Engineer: A phenylalanine juts from a helix of our target, a Pseudomonadota glutathione S-transferase, at the site a 66-residue minibinder is modelled to cover.

Target: MSQFTLYDYVLSGNCYKIRLMAGLLNVAYDTVPVDFYPGLEHRGEAMRALNPSGTLPVLVAGELILSETQSMLGWLAASFDRSGMWYPVSDAGLHAQVLQWLGFSARLTASVGAARLNAMLDWPTDIETVRGAARKDLDELEVLLTDRVFAGQTWLVGDGPTIADIACFPYVALSPDAGFEHDGYPAIRNWLYAVRSLPGFVTMPGIHPLHELREAESDG

Starting binder: GNFGGAIRYMDLSDLKLMLEYVVKRYLDLKEEYMNGDSENAEEILEEMDEAEKQREILEKIIEERQ

Here is the predicted structure of the unmutated complex.
């Protein structure tokens, strides 16, 4: 049975964060497709009554209405992951690190996401500023992930995947839509492969298949 | 940890870029050491030693793959 309703735009990286998390948790949900483009339905009276900010996604579960992806990811993990792996709130240090990465994911939306929206839909933005920020965020992520690799770690936080990884993954994986290819980012490519390989992974248009992230590895 | 095991199956081009990263990290640490805040000197030398160990692992894996 459906556990929530997602107001969704199929090409949105932010909406995809929720579709992906639901797939990884094996949680059933209903979608309400929103004509984000060209209809701009998210800015309409009905949608603004539900979410005054006029943004997507919107998650509805009974009386609960969430309009920020970070809170949606936290709610999904807290509600449906009994192991606590996806959102380790019992460990204050790990919890704080996840929150820090959720903040970074908002930066990715404002940089890579905005550049992608401009490239795909000619959405108005200060494209030179946005592209500069996107390059800086991807470069910073590559350095941070390189440090993780040298520490023998795969994921952004701790020893397993968390909602930090899921919050950051979509716009990083979709960055080629904005002209930011993954060539030259070995640590990002390694991490994208790891997330792409998770059981229950759900894809969307623009996400590289596994063979584009790691070529043949057998026989060496 | 298990650095060599974690990266063994990465594409050869990615491993070569990661080697460049490790070499650059070492050189940056060496410059920092030589420009010298003595309070951090032991930590910098430890990081340089770690980078050299990782360089050796990467070079070995790259050679095995070629």
């Amino acid at each position: 049975m459906s556990q929530f309703t997602l107001y969704d735009y199929v090409l949105s990286g932010n909406c995809y964060k929720i579709r992906l998390m639901a797939g990884l948790l094996n949680v059933a949900y209903d979608t309400v497709p929103v004509d984000f483009y060209p209809g701009l339905e998210h800015r309409g009276e009905a949608m603004r009554a539900l979410n005054p900010s006029g943004t997507l996604p919107v998650l509805v579960a009974g009386e609960l209405i969430l309009s920020e992806t970070q809170s949606m990811l936290g709610w999904l993990a807290a509600s449906f992951d009994r192991s606590g792996m996806w959102y380790p709130v019992s460990d204050a240090g790990l919890h704080a690190q996840v929150l820090q990465w959720l903040g970074f994911s908002a930066r990715l939306t404002a940089s890579v996401g905005a550049a992608r929206l401009n490239a795909m839909l000619d959405w108005p933005t200060d494209i030179e500023t946005v592209r500069g920020a996107a390059r800086k965020d991807l470069d910073e992520l590559e350095v941070l992930l390189t440090d993780r690799v040298f520490a023998g770690q795969t994921w952004l936080v701790g020893d397993g995947p968390t909602i930090a990884d899921i919050a950051c993954f979509p716009y990083v994986a979709l960055s080629p839509d904005a002209g930011f290819e993954h060539d030259g980012y070995p640590a990002i490519r390694n991490w994208l492969y790891a997330v792409r390989s998770l059981p229950g992974f759900v894809t969307m248009p623009g996400i590289h298949p596994l063979h584009e992230l790691r070529e043949a590895e057998s026989d060496g | 940890g298990n650095f060599g095991g974690a990266i063994r199956y990465m594409d050869l081009s990615d491993l070569k870029l990661m080697l460049e990263y490790v070499v650059k990290r070492y050189l940056d640490l060496k410059e920092e050491y030589m420009n010298g805040d003595s309070e951090n000197a032991e930590e910098i030398l430890e990081e340089m030693d770690e980078a050299e160990k990782q360089r050796e692992i990467l070079e070995k894996i790259i050679e095995e793959r070629q």

How do they meet?

Analyst: Every structure and outcome here is computed, with nothing measured. The binder's Phe3 and Met18 rest on the target's Val149 and Phe150, while its Asp11 and Asp14 form salt bridges with target Arg189. Throughout, residues numbered above 100 are the target's, and the rest are the binder's.

Engineer: What does round 1, p.Asp11Arg/p.Asp14Phe, do?

Analyst: It scores far below the start. Both carboxylates that pair with Arg189, one in a loop and one on helix 2, disappear, and a positive charge arrives. Repulsion is plausible, but the variant has no reliable placement to inspect.

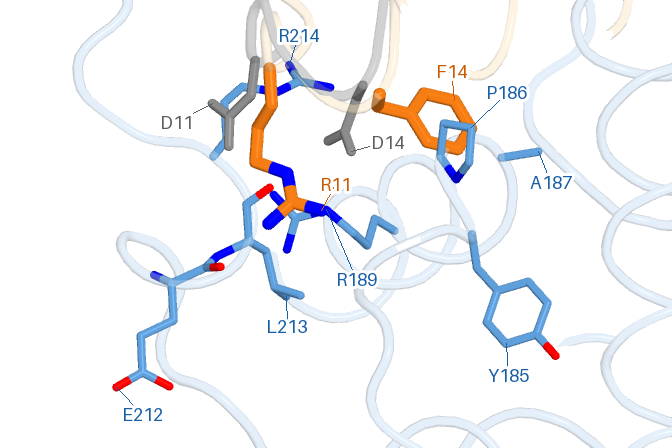
p.Asp11Arg/p.Asp14Phe overlaid on the earlier pose near Pro186, Arg189 and Arg214, with old side chains gray, new ones orange and target residues blue. Only one of the repeated predictions is pictured each time, with dashes for its possible hydrogen bonds; the text goes by what most predictions agree on, which may be fewer bonds.

Engineer: And p.Asp14Ala in round 2?

Analyst: It is predicted to be highly deleterious. Asp14 lies against Pro186 while pairing with Arg189. Alanine cannot supply that charge, which probably explains why the binder no longer docks convincingly.

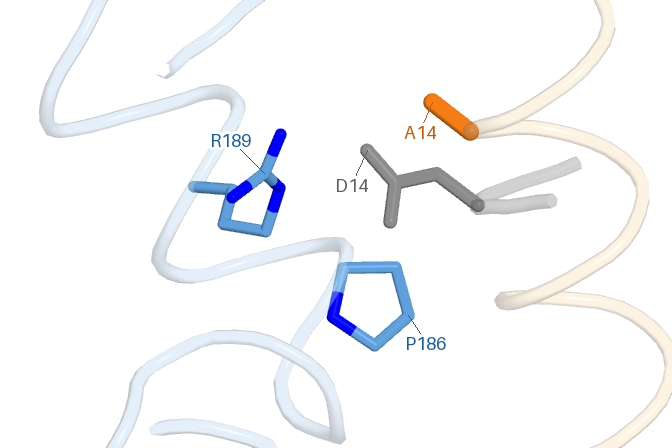
p.Asp14Ala beside target Pro186 and Arg189.

Engineer: Round 3 is p.Asn2Asp/p.Tyr21Arg.

Analyst: That ranks better and becomes the running best. On helix 2, Tyr21 leans on Glu142 and Val143. In a shifted pose, Arg21 forms a salt bridge with Asp139, hydrogen-bonds to the Gly184 backbone and lies along Glu142, Tyr185 and Pro186. A long cation seems suited to this acidic patch. Asp2, in a loop, makes no stable contact, but neither substitution is tested alone.

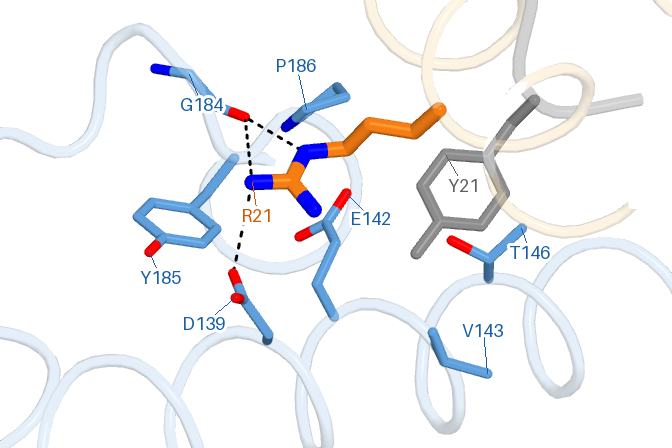
p.Tyr21Arg among target Asp139, Glu142, Gly184 and Pro186.

Engineer: What about round 4, p.Ile57Arg/p.Leu58Phe?

Analyst: The pair is predicted to be neutral and is not kept. Both original helix 3 residues touch Phe150; Phe58 still does, while Arg57 only grazes it. The binder shifts, gaining contacts around Gly152 and losing those of Ile7, perhaps an even trade.

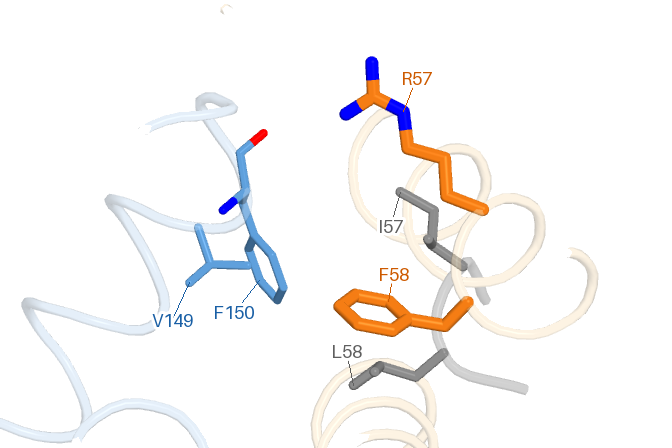
p.Ile57Arg/p.Leu58Phe near target Val149 and Phe150.

Engineer: Round 5 combines p.Phe3Asp/p.Asp14Leu/p.Gln54Phe.

Analyst: It ranks far worse, with no trustworthy pose. It removes the Phe3 ring that meets Phe150, the Asp14 charge, and the Gln54 amide that hydrogen-bonds to Asp147. Any of these could contribute.

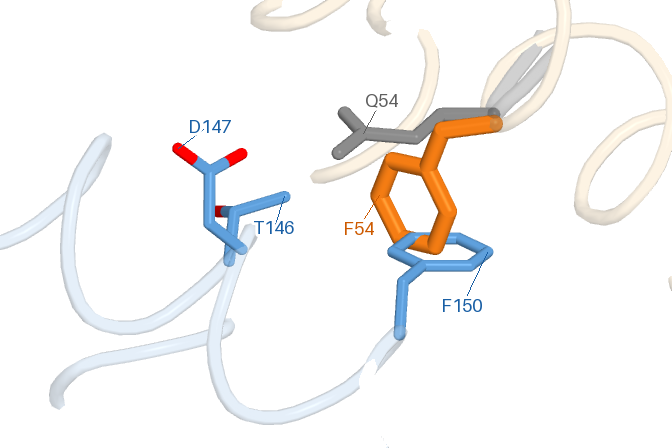
p.Gln54Phe overlaid on the earlier pose, by target Thr146, Asp147 and Phe150.

Engineer: And p.Asp14Leu alone, in round 6?

Analyst: It is predicted to be severely damaging, and docking is again uncertain. Leucine approximates aspartate's size but cannot pair with Arg189, suggesting that this spot needs the charge.

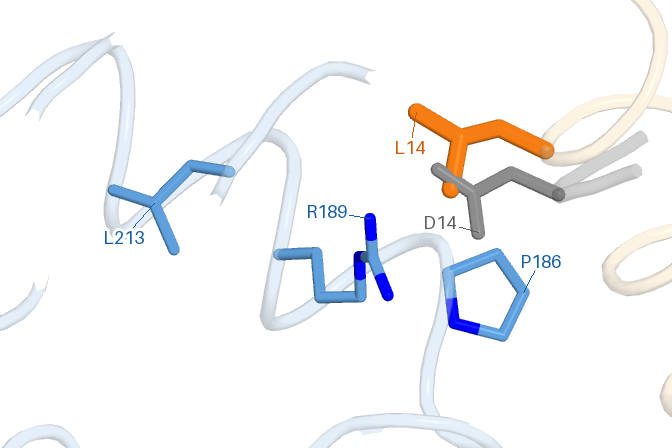
p.Asp14Leu with target Pro186, Arg189 and Leu213.

Engineer: How does p.Gly4Arg fare in round 7?

Analyst: It scores above the running best and is carried forward. Neither residue holds a target contact, so direct interactions don't explain it. The pose moves, bringing Phe3 and Ala6 onto Val149 and taking Ile7 off Phe150. Replacing a flexible glycine may steady helix 1.

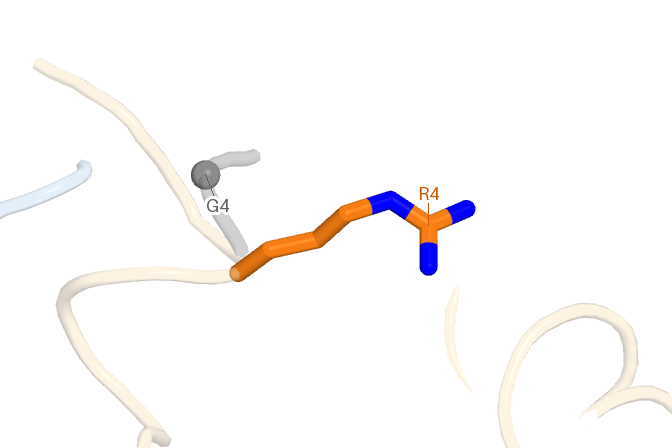
p.Gly4Arg, with no target residue close enough to draw.

Engineer: Round 8 brings p.Phe3Tyr/p.Arg21Lys.

Analyst: This ranks worse. Tyr3 keeps Phe150 but loses Val149. Arg21 now pairs with Glu142; lysine still touches that residue and bonds to the Gly184 backbone, but lacks the salt bridge. Either loss might matter.

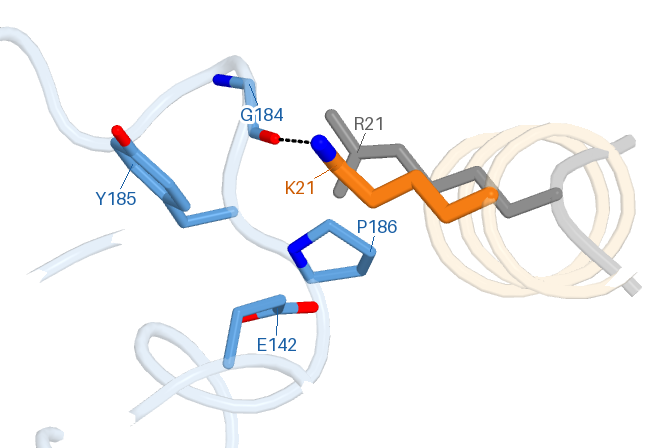
p.Arg21Lys beside target Glu142, Gly184 and Pro186.

Engineer: What of p.Ala6Asn/p.Met18Trp/p.Gln54Arg in round 9?

Analyst: It scores far below the running best. Trp18 adds a hydrogen bond to Thr146, and Arg54 a salt bridge with Asp147. Asn6 swaps alanine's packing against Val149, Gly152 and Gln153 for hydrogen bonds to Gly152 and Thr154. Ile7 leaves Val149, so the larger side chains may disturb a close fit despite their new bonds.

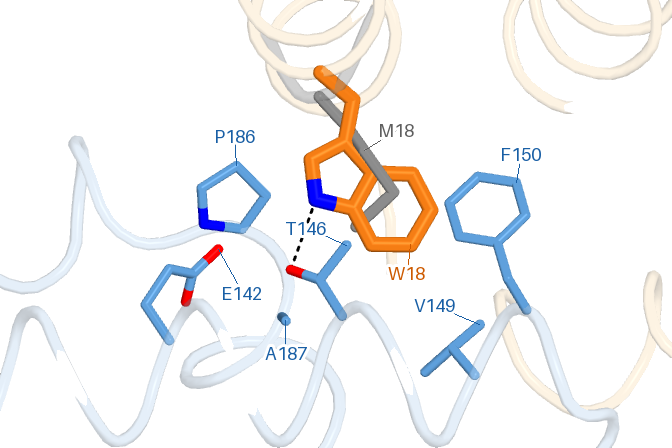
p.Met18Trp among target Thr146, Val149, Phe150 and Pro186.

Engineer: Round 10 is p.Phe3Tyr/p.Arg21Lys/p.Gln66Asn.

Analyst: The set is predicted to be strongly deleterious. Lys21 again lacks the Glu142 bridge, and Tyr3 now merely brushes Val149 and Gly152. The only addition to round 8 is at the binder's tail, where neither residue engages the target, so the reason for the steeper drop is unclear.

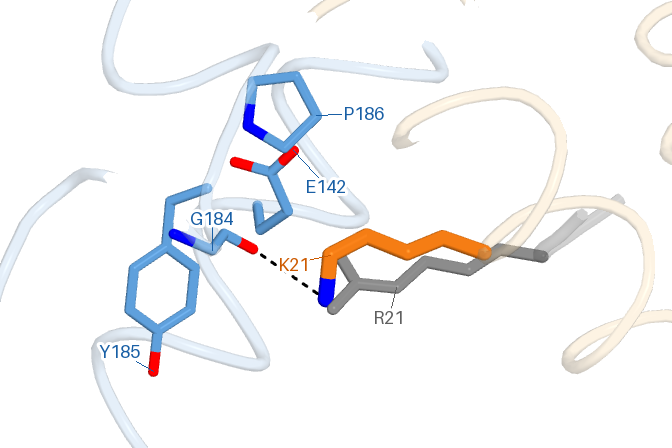
p.Arg21Lys near target Glu142, Tyr185 and Pro186.

Engineer: And round 11, p.Arg21Lys/p.Gln54Phe/p.Leu58Gly?

Analyst: It ranks far worse. Lys21 keeps the Glu142 bridge here but loses the Gly184 hydrogen bond. Phe54 reaches Val149 as well as Phe150, whereas Gly58 gives up leucine's contact with Phe150 and may loosen helix 3. Their effects can't be separated.

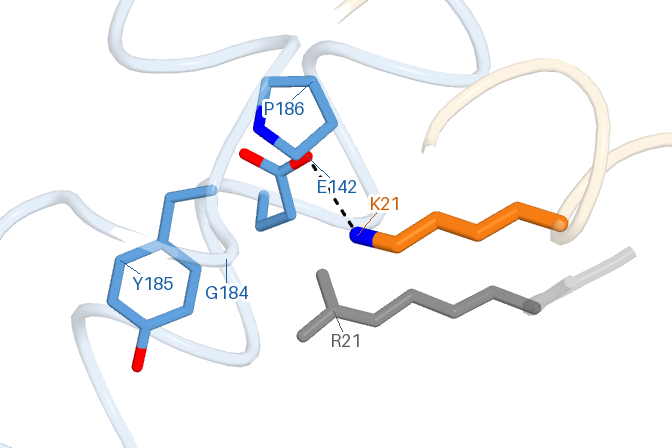
p.Arg21Lys with target Glu142, Gly184 and Tyr185.

Engineer: What does p.Ala6Tyr do in round 12?

Analyst: It is predicted to be very damaging. Tyrosine contacts the target loop from Gly152 to Thr154 but loses alanine's hold on Val149. Ile7 also leaves Val149, and Tyr9 loses Ala194 and its backbone hydrogen bond to Asn190. Helix 1 probably needs a small residue here to seat its neighbours.

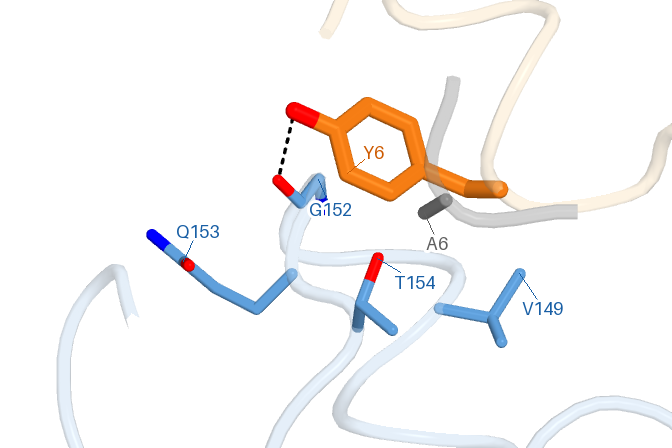
p.Ala6Tyr against target Val149, Gly152, Gln153 and Thr154.

Engineer: Round 13 pairs p.Asp14Trp/p.Gln54Leu.

Analyst: That scores far below the running best, and no dependable complex emerges. Gln54's contact with Phe150 may matter, but rounds 2 and 6 suggest that losing Asp14's bridge to Arg189 is enough.

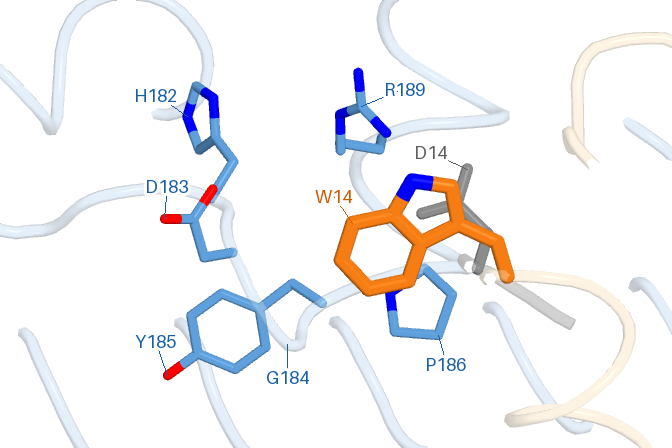
p.Asp14Trp near target Asp183, Pro186 and Arg189.

Engineer: How about p.Ala6Arg/p.Ile7Trp/p.Asp11Ala in round 14?

Analyst: It ranks far worse. Trp7 adds Phe150 to isoleucine's Val149 contact, but Arg6 retains only Gly152, and Ala11 touches Glu217 in place of aspartate's bridge to Arg189. Tyr9 also comes off Asn190. Crowding at position 6 and the missing charge are both plausible causes.

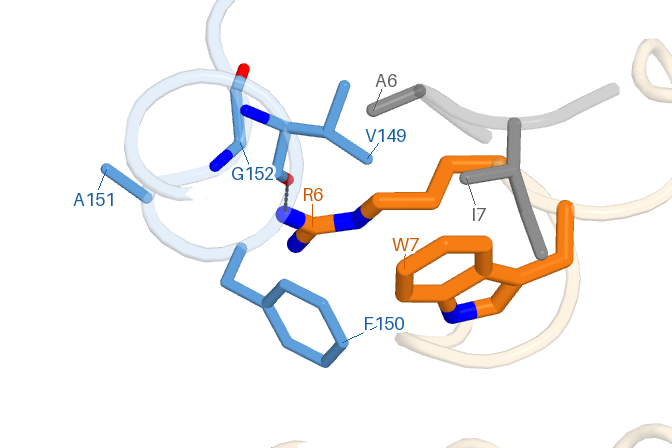
p.Ala6Arg/p.Ile7Trp by target Val149, Phe150 and Gly152, with the old binder overlaid on the new pose.

Engineer: Round 15 is p.Gly5Glu/p.Ser13Lys/p.Glu64Lys.

Analyst: The trio is predicted to be beneficial and becomes the running best. Its own contacts explain little: Glu5 skims Thr154 as glycine does, Lys13 just reaches Asp183, and position 64 stays unengaged. Elsewhere, Asp14 adds packing against Arg189 and Arg21 bonds to Thr146, though Phe3 leaves Phe150. Steadier helices or better charge balance might contribute.

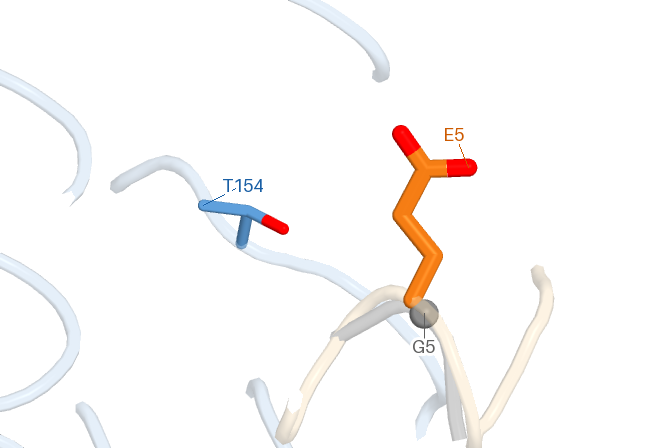
p.Gly5Glu beside target Thr154.

Engineer: And p.Asp28Asn/p.Arg55Tyr/p.Leu58Ala in round 16?

Analyst: It scores far below the running best. None of these helical positions has a lasting target contact beforehand, and only Ala58 gains one, with Phe150. Yet Asp11 loses its Arg189 bridge and Asp2 its backbone bond to Gly152, suggesting an indirect effect through the binder's fold.

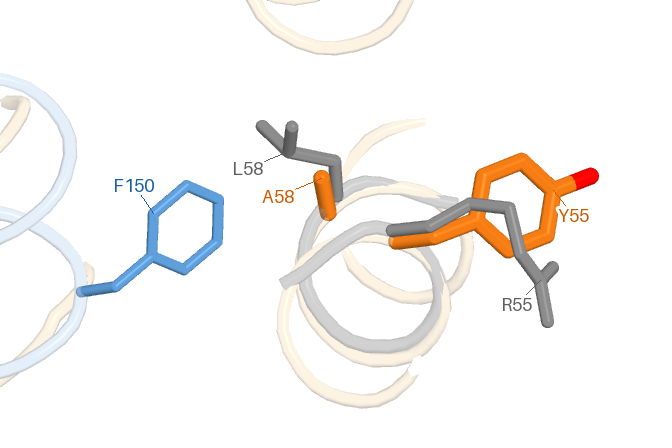
p.Arg55Tyr/p.Leu58Ala near target Phe150, with the old binder overlaid on the new pose.

Engineer: Which design is best overall?

Analyst: The one from round 15, carrying p.Asn2Asp/p.Gly4Arg/p.Gly5Glu/p.Ser13Lys/p.Tyr21Arg/p.Glu64Lys. It ranks far better than the start, with a confidently predicted interface.

Its sequence: GDFREAIRYMDLKDLKLMLERVVKRYLDLKEEYMNGDSENAEEILEEMDEAEKQREILEKIIEKRQ

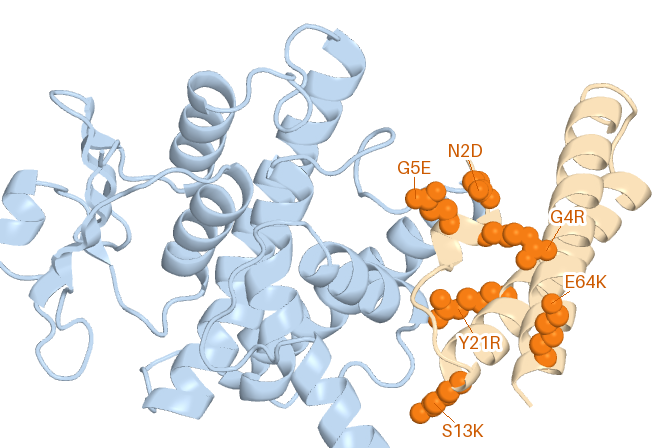
The final complex, with the target pale blue, the binder pale orange and side chains that differ from the start as orange spheres.

Engineer: So what does this target want from a binder?

Analyst: Most clearly, the predictions favor aspartate at binder position 14, facing target Arg189, with Asp11 as a likely partner. They favor a small Ala6 against Val149 and Gly152, with the backbones of Ala6, Tyr9 and Met10 bonding to Asn190. Hydrophobic Phe3, Met10, Leu17 and Met18 cover Val149 and Pro186, while Val22 and Arg25 meet Phe150. Arginine at 21 appears to suit the acidic patch around Glu142, although that position only changes alongside others. Arginine is also favored over glycine at 4, even without a contact.

The main things to avoid are replacing Asp14 with a nonpolar residue and putting bulk at position 6. More tentatively, the predictions disfavor lysine at 21 and shrinking Leu58, and new hydrogen bonds do not appear to compensate for disturbing the fit around Val149.